# Substitutions in a minibinder against a Eubacteriales protein

The target is a large polyvalent protein associated domain-containing protein from Eubacteriales, possibly a single domain of it.

Target sequence: MRIVYRQTQEIPFDKWMQELELERKTDIEEARLGHPLPRRYRMYSGAEHSQTRIHERIYDDFAAFGKMFEAWAEDEECQKIEVERHNFYVWEREELLYVDDPVDEDALRKELAAKMADAGEEKII

Starting minibinder, 63 residues: MKLTKEEQKGLDRFTVYKLKKALLLLKYKLKKADNFSDQAKENLKEAIKEVEKEIKKVKKRIQ

Predicted starting complex, target first:
Amino acid sequence: MRIVYRQTQEIPFDKWMQELELERKTDIEEARLGHPLPRRYRMYSGAEHSQTRIHERIYDDFAAFGKMFEAWAEDEECQKIEVERHNFYVWEREELLYVDDPVDEDALRKELAAKMADAGEEKII
Amino acid sequence: MKLTKEEQKGLDRFTVYKLKKALLLLKYKLKKADNFSDQAKENLKEAIKEVEKEIKKVKKRIQ
């Protein structure tokens, strides 16, 4: 079962560049510990949270997820980064999500590809 | 939804991570608390002790 770890953070406008440097440092250290690289989003204009970043990592299962965070919790460099990071966030929300419906994605992709081929001339997307 | 024993341990390890992160920040706040009242410092020390107790409790569930 795949796990999504989501962090949502408000960052003051004048601190974005400094925080981006810390994000790069964080990504390097967490990748060293086996964490997947994150996908980041920023709120687009028209949203209430224009100074908001959404940061997501996807893990293959709970066992791998737990071991990687156990390694994080014992790592001295990650602890130093965490202390530094709290200076940047107005607030932070952390969410742990999982796929609620046990869909076999490989089987579904195969079925969809077969249906698309049957529906017309083959196109490679 | 039922988690396997190993999946539940994974979730408990994440709980330890969150508790250790909170502990780290509480200890940092206490270190920087020169201007805090004696009561505020004592409240921080109590929070630290409770988080440390909870970490031990969760770690026993993993073992």

The target site combines a helical surface, including Phe62, Phe69, Trp72 and Val83, with strand residues such as Tyr5 and Glu94 and the loop residue His86. The binder meets it mainly through its first helix. All structures, and all gains, losses and neutral effects, are computed estimates rather than measurements. Each variant is made from the baseline, the best design so far.

## 1. Leu25Ile

The binding prediction for Leu25Ile is a gain. On helix 1, leucine touches target His86, whereas isoleucine also reaches Val83, and binder Leu11 gains contact with target Phe62. Branching nearer the backbone may suit this patch. The variant becomes the baseline.

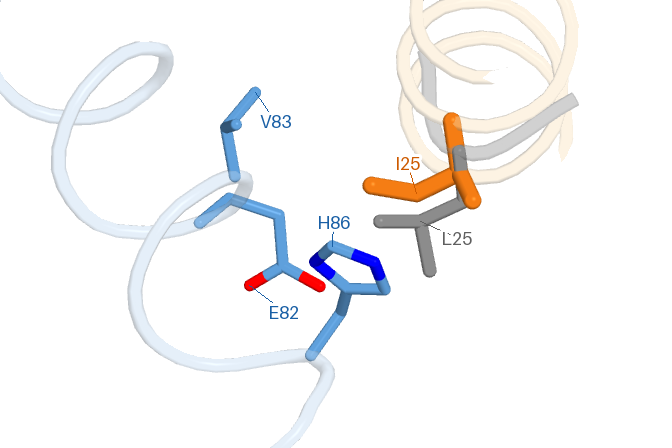
Leu25Ile beside target Glu82, Val83 and His86, with the old side chain gray, the new one orange and target residues blue. Dashes in these pictures mark polar contacts in a single prediction; a bond that most other predictions lack is treated as absent in the text.

## 2. Tyr17Glu

Relative to the baseline, Tyr17Glu is predicted to make a far poorer binder. Tyr17, midway along helix 1, lies against target Phe69 and Trp72, while the variant cannot be placed reliably. Burying a carboxylate against these rings is probably costly. Tyrosine stays.

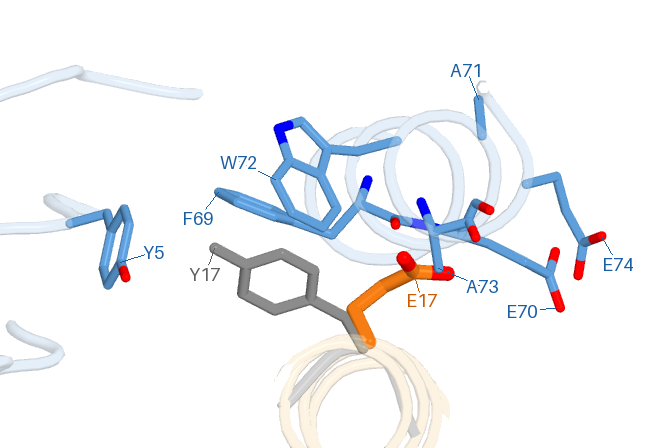
Tyr17Glu laid onto the earlier design's pose, near target Tyr5, Phe69 and Trp72.

## 3. Leu24Tyr

With Leu24Tyr, predicted binding is weakened. Leu24 on helix 1 meets target Gln79, Glu82 and Val83, and tyrosine loses the Glu82 contact. Its long, flat ring may fit less well than compact leucine, which is retained.

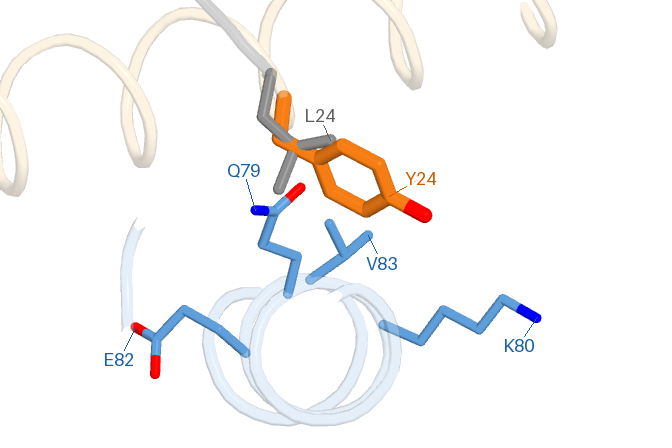
Leu24Tyr beside target Gln79, Glu82 and Val83.

## 4. Lys20Gln + Lys21Asn

The prediction for Lys20Gln + Lys21Asn is essentially no change. On helix 1, position 20 still touches target Ala73 but loses its salt bridge to Glu74. Position 21 keeps target Glu82 but loses Trp72 and a salt bridge to Glu94. These charge pairs may add little net benefit, as is common near solvent. The baseline stands.

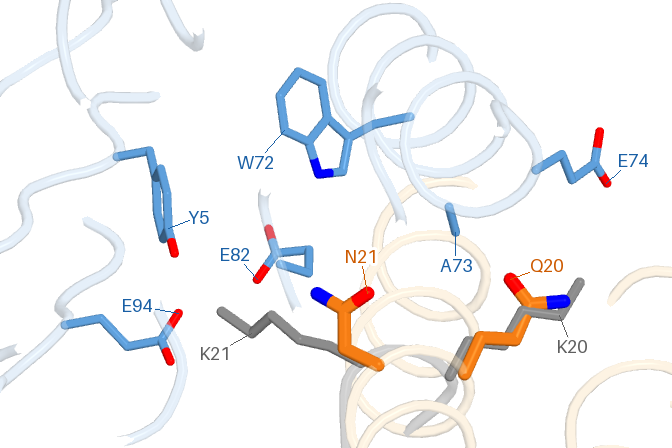
Lys20Gln + Lys21Asn near target Trp72, Ala73, Glu74, Glu82 and Glu94.

## 5. Leu11Trp

Leu11Trp is predicted to make a poorer binder. Tryptophan keeps this helix 1 position against target Phe62 and adds Leu96, while binder Arg13 gains target Lys67. The added contacts do not explain the loss, though the bulky indole may be hard to accommodate. Leucine stays.

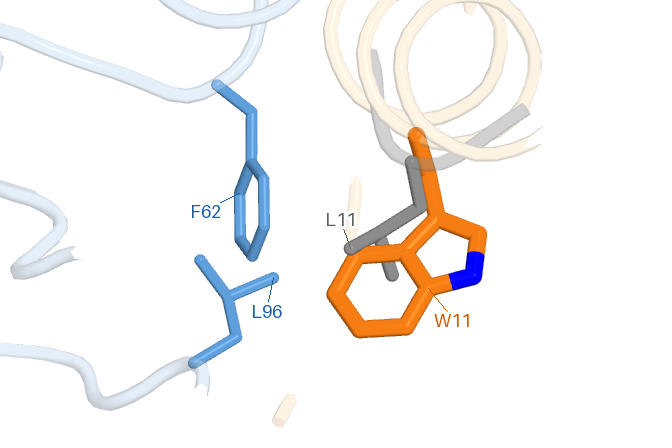
Leu11Trp beside target Phe62 and Leu96.

## 6. Glu7Tyr

With Glu7Tyr, modelled binding is greatly weakened. Glu7, early in helix 1, rests against target Phe62. The variant has no dependable bound arrangement, so crowding by the larger ring is only a possible cause. The substitution is dropped.

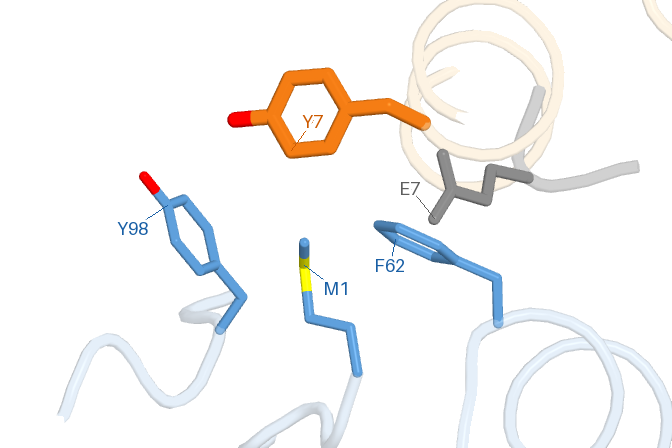
Glu7Tyr near target Met1, Phe62 and Tyr98.

## 7. Tyr17Ala

The binding prediction for Tyr17Ala is a gain. Alanine still touches target Phe69 and Trp72, although binder Arg13 loses its packing against target Glu70, and binder Lys21 its salt bridge to target Glu94. A methyl group may let the helix settle against the aromatic patch without adding bulk or charge. Ala17 joins Ile25 in the baseline.

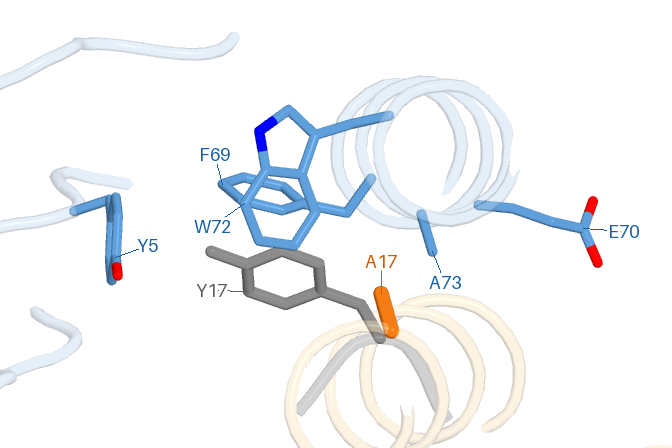
Tyr17Ala beside target Phe69, Trp72 and Ala73.

## 8. Lys2Asn

Lys2Asn is predicted to make a roughly equivalent binder. Position 2 lies in the binder's opening loop, where neither residue consistently touches the target, which fits the neutral result. The baseline is unchanged.

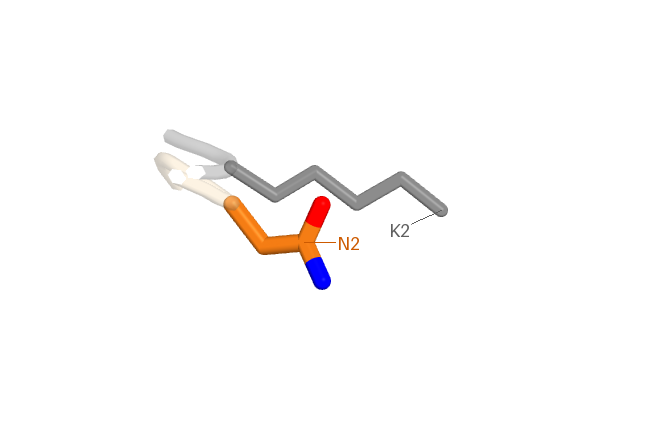
Lys2Asn, with no target residue close enough to be drawn.

## 9. Gly10Val + Lys18Arg

With Gly10Val + Lys18Arg, predicted binding is greatly weakened. On helix 1, Gly10 grazes target Phe62 and Gly66, while Lys18 forms a hydrogen bond to target Tyr5 and a salt bridge to Glu94. The variant's placement is uncertain. Valine could obstruct a close approach and arginine could disturb the polar contacts, but this pair alone cannot separate the effects. Neither is kept.

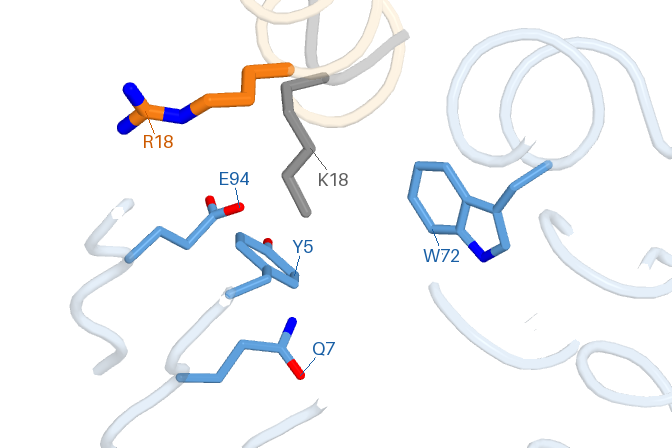
The Lys18Arg substitution of this pair, near target Tyr5, Gln7, Trp72 and Glu94.

## 10. Phe14Asn

The prediction for Phe14Asn is a large loss. Phe14 projects from helix 1 among target Tyr5, Phe65, Phe69 and Leu96, and no convincing complex emerges with asparagine. A small polar amide probably cannot fill this hydrophobic pocket. Phenylalanine stays.

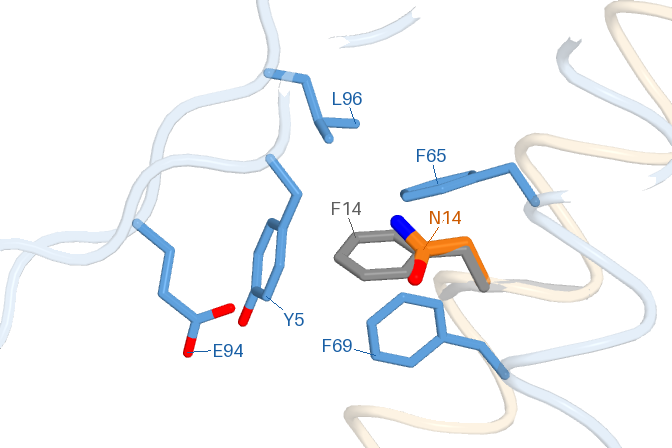
Phe14Asn laid onto the earlier design's pose, among target Tyr5, Phe65, Phe69 and Leu96.

## 11. Ala17Thr + Ile25Gln

Ala17Thr + Ile25Gln is predicted to make a far poorer binder. In the baseline, Ala17 meets target Phe69 and Trp72, and Ile25 meets target His86. The variant's contacts cannot be assigned reliably. Both substitutions put polar groups at packing positions, and either or both could be responsible. The pair is discarded.

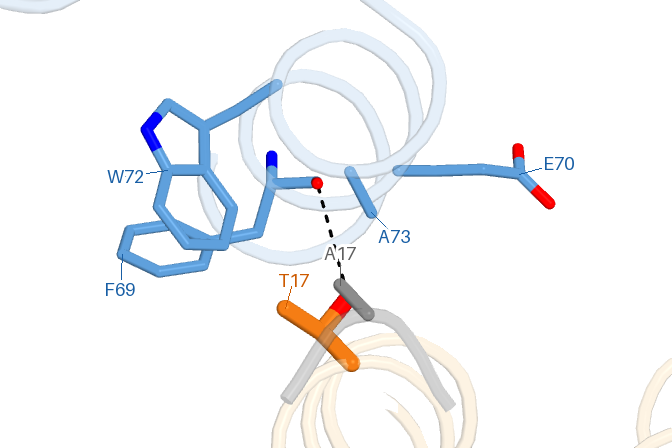
The Ala17Thr substitution of this pair, beside target Phe69, Trp72 and Ala73.

## 12. Lys18Arg

With Lys18Arg alone, computed binding is weakened. Arginine keeps the salt bridge to target Glu94 but loses the hydrogen bond to Tyr5, and binder Ala17 parts from target Trp72. Binder Arg13 and Lys21 regain target Glu70 and Glu94, respectively, without making up the difference. Lysine's geometry thus seems to matter beyond its charge, and it stays. The loss is smaller than in variant 9, suggesting that Gly10Val adds harm there.

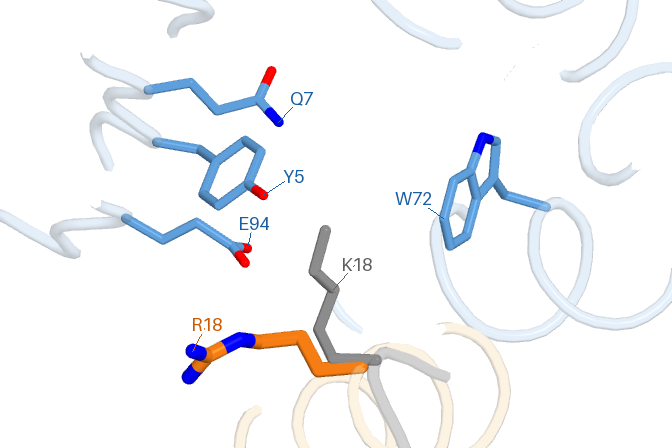
Lys18Arg near target Tyr5, Trp72 and Glu94.

## 13. Ile25Ala

The binding prediction for Ile25Ala is a large loss. Isoleucine touches target His86, whereas alanine makes no lasting contact and is probably too short. Binder Lys21 picks up target His86 and Glu94, and binder Arg13 target Glu70, but these do not compensate. Isoleucine stays.

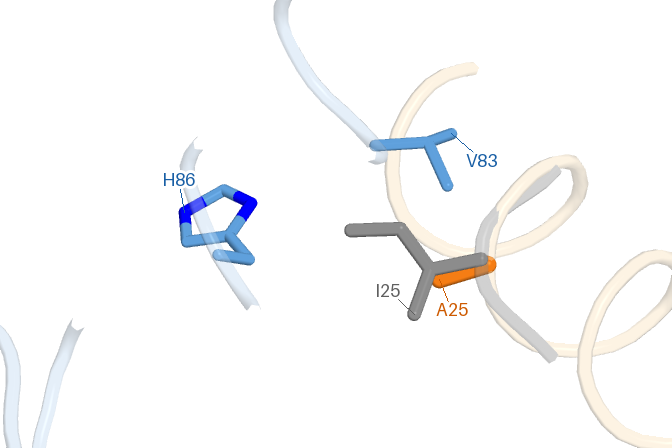
Ile25Ala beside target Val83 and His86.

## 14. Glu7Asp + Lys60Pro

Glu7Asp + Lys60Pro is predicted to make a better binder. Asp7 keeps the contact with target Phe62 and adds a hydrogen bond to the Ala63 backbone, despite lying near the like-charged target Asp61. Binder Arg13 gains target Lys67 and Glu70, and binder Tyr28 gains target His86. Position 60, on helix 2, has no sustained target contact with either residue. The shorter acid's hydrogen bond is a plausible cause, but neither substitution is tested alone. Both enter the baseline.

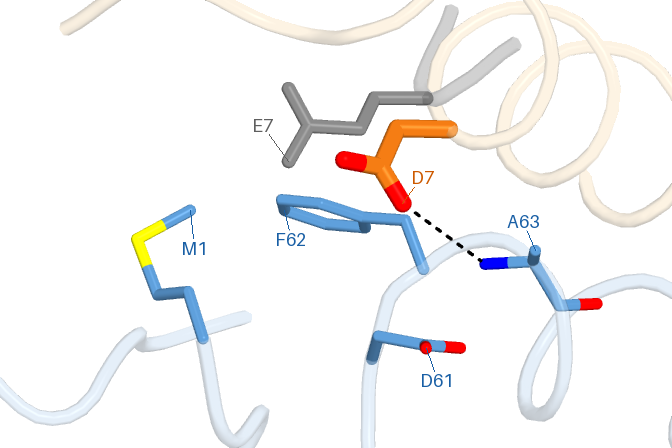
The Glu7Asp substitution of this pair, near target Asp61, Phe62 and Ala63.

## 15. Ile25Leu

With Ile25Leu, predicted binding is weakened. Both isomers now touch target Val83 and His86, so reaching Val83 cannot alone explain isoleucine's advantage. Binder Ala17 loses target Trp72 and binder Tyr28 loses target His86, while binder Lys21 gains salt bridges to target Glu92 and Glu94. Side-chain shape may affect how the whole helix sits. Isoleucine is retained.

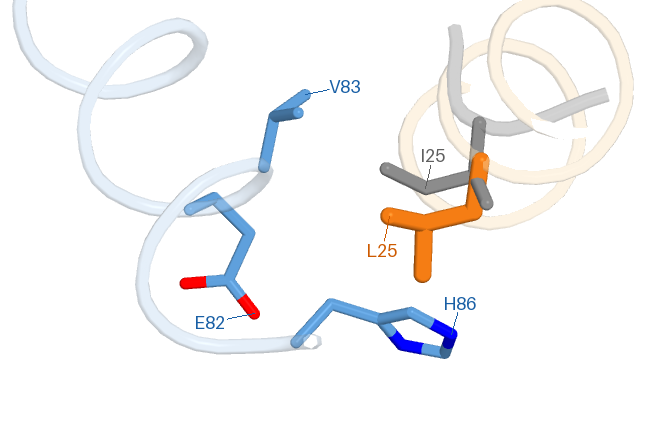
Ile25Leu beside target Glu82, Val83 and His86.

## 16. Val51Ala

The prediction for Val51Ala is essentially no change. Neither residue at this helix 2 position engages the target consistently. Binder Lys18 loses its hydrogen bond to target Tyr5, suggesting that this bond alone is not decisive. The baseline stands.

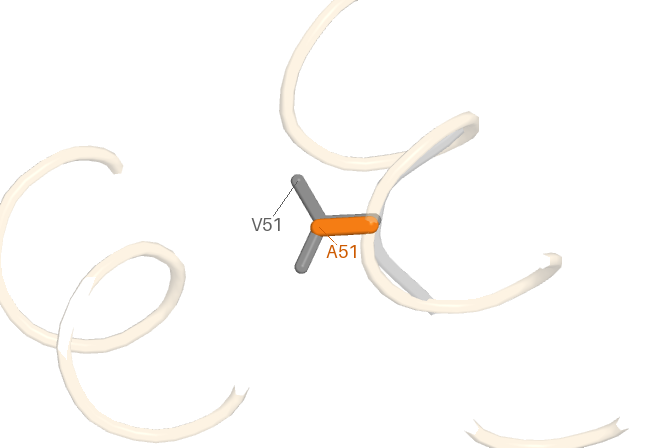
Val51Ala, with no target residue near enough to be drawn.

## The resulting design

The best design carries Glu7Asp + Tyr17Ala + Leu25Ile + Lys60Pro. It is predicted to bind far better than the starting design, with a confidently modelled interface.

Final sequence: MKLTKEDQKGLDRFTVAKLKKALLILKYKLKKADNFSDQAKENLKEAIKEVEKEIKKVKPRIQ

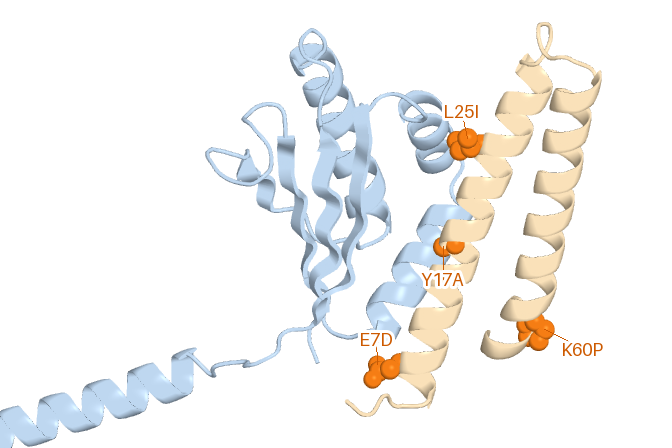
The whole final complex, with the target pale blue, the binder pale orange and side chains that differ from the start as orange spheres.

## What the target wants from a binder

The predictions favor a helix with closely fitted nonpolar side chains: Phe14 in the target's aromatic pocket, small Ala17 against target Phe69 and Trp72, Leu24 against target Gln79 and Val83, and β-branched Ile25 against target Val83 and His86. They also favor Lys18 near target Tyr5 and Glu94, and probably glycine at binder position 10. A short acid at position 7 appears suitable, though it is tested only alongside Pro60.

Binder positions 2 and 51, and the pair at 20 and 21, tolerate the substitutions tried. The predictions disfavor large aromatics at 7, 11 and 24, a small polar residue at 14, an acid at 17, arginine at 18 and truncation at 25. Extra salt bridges appear to be no substitute for well-fitted nonpolar packing.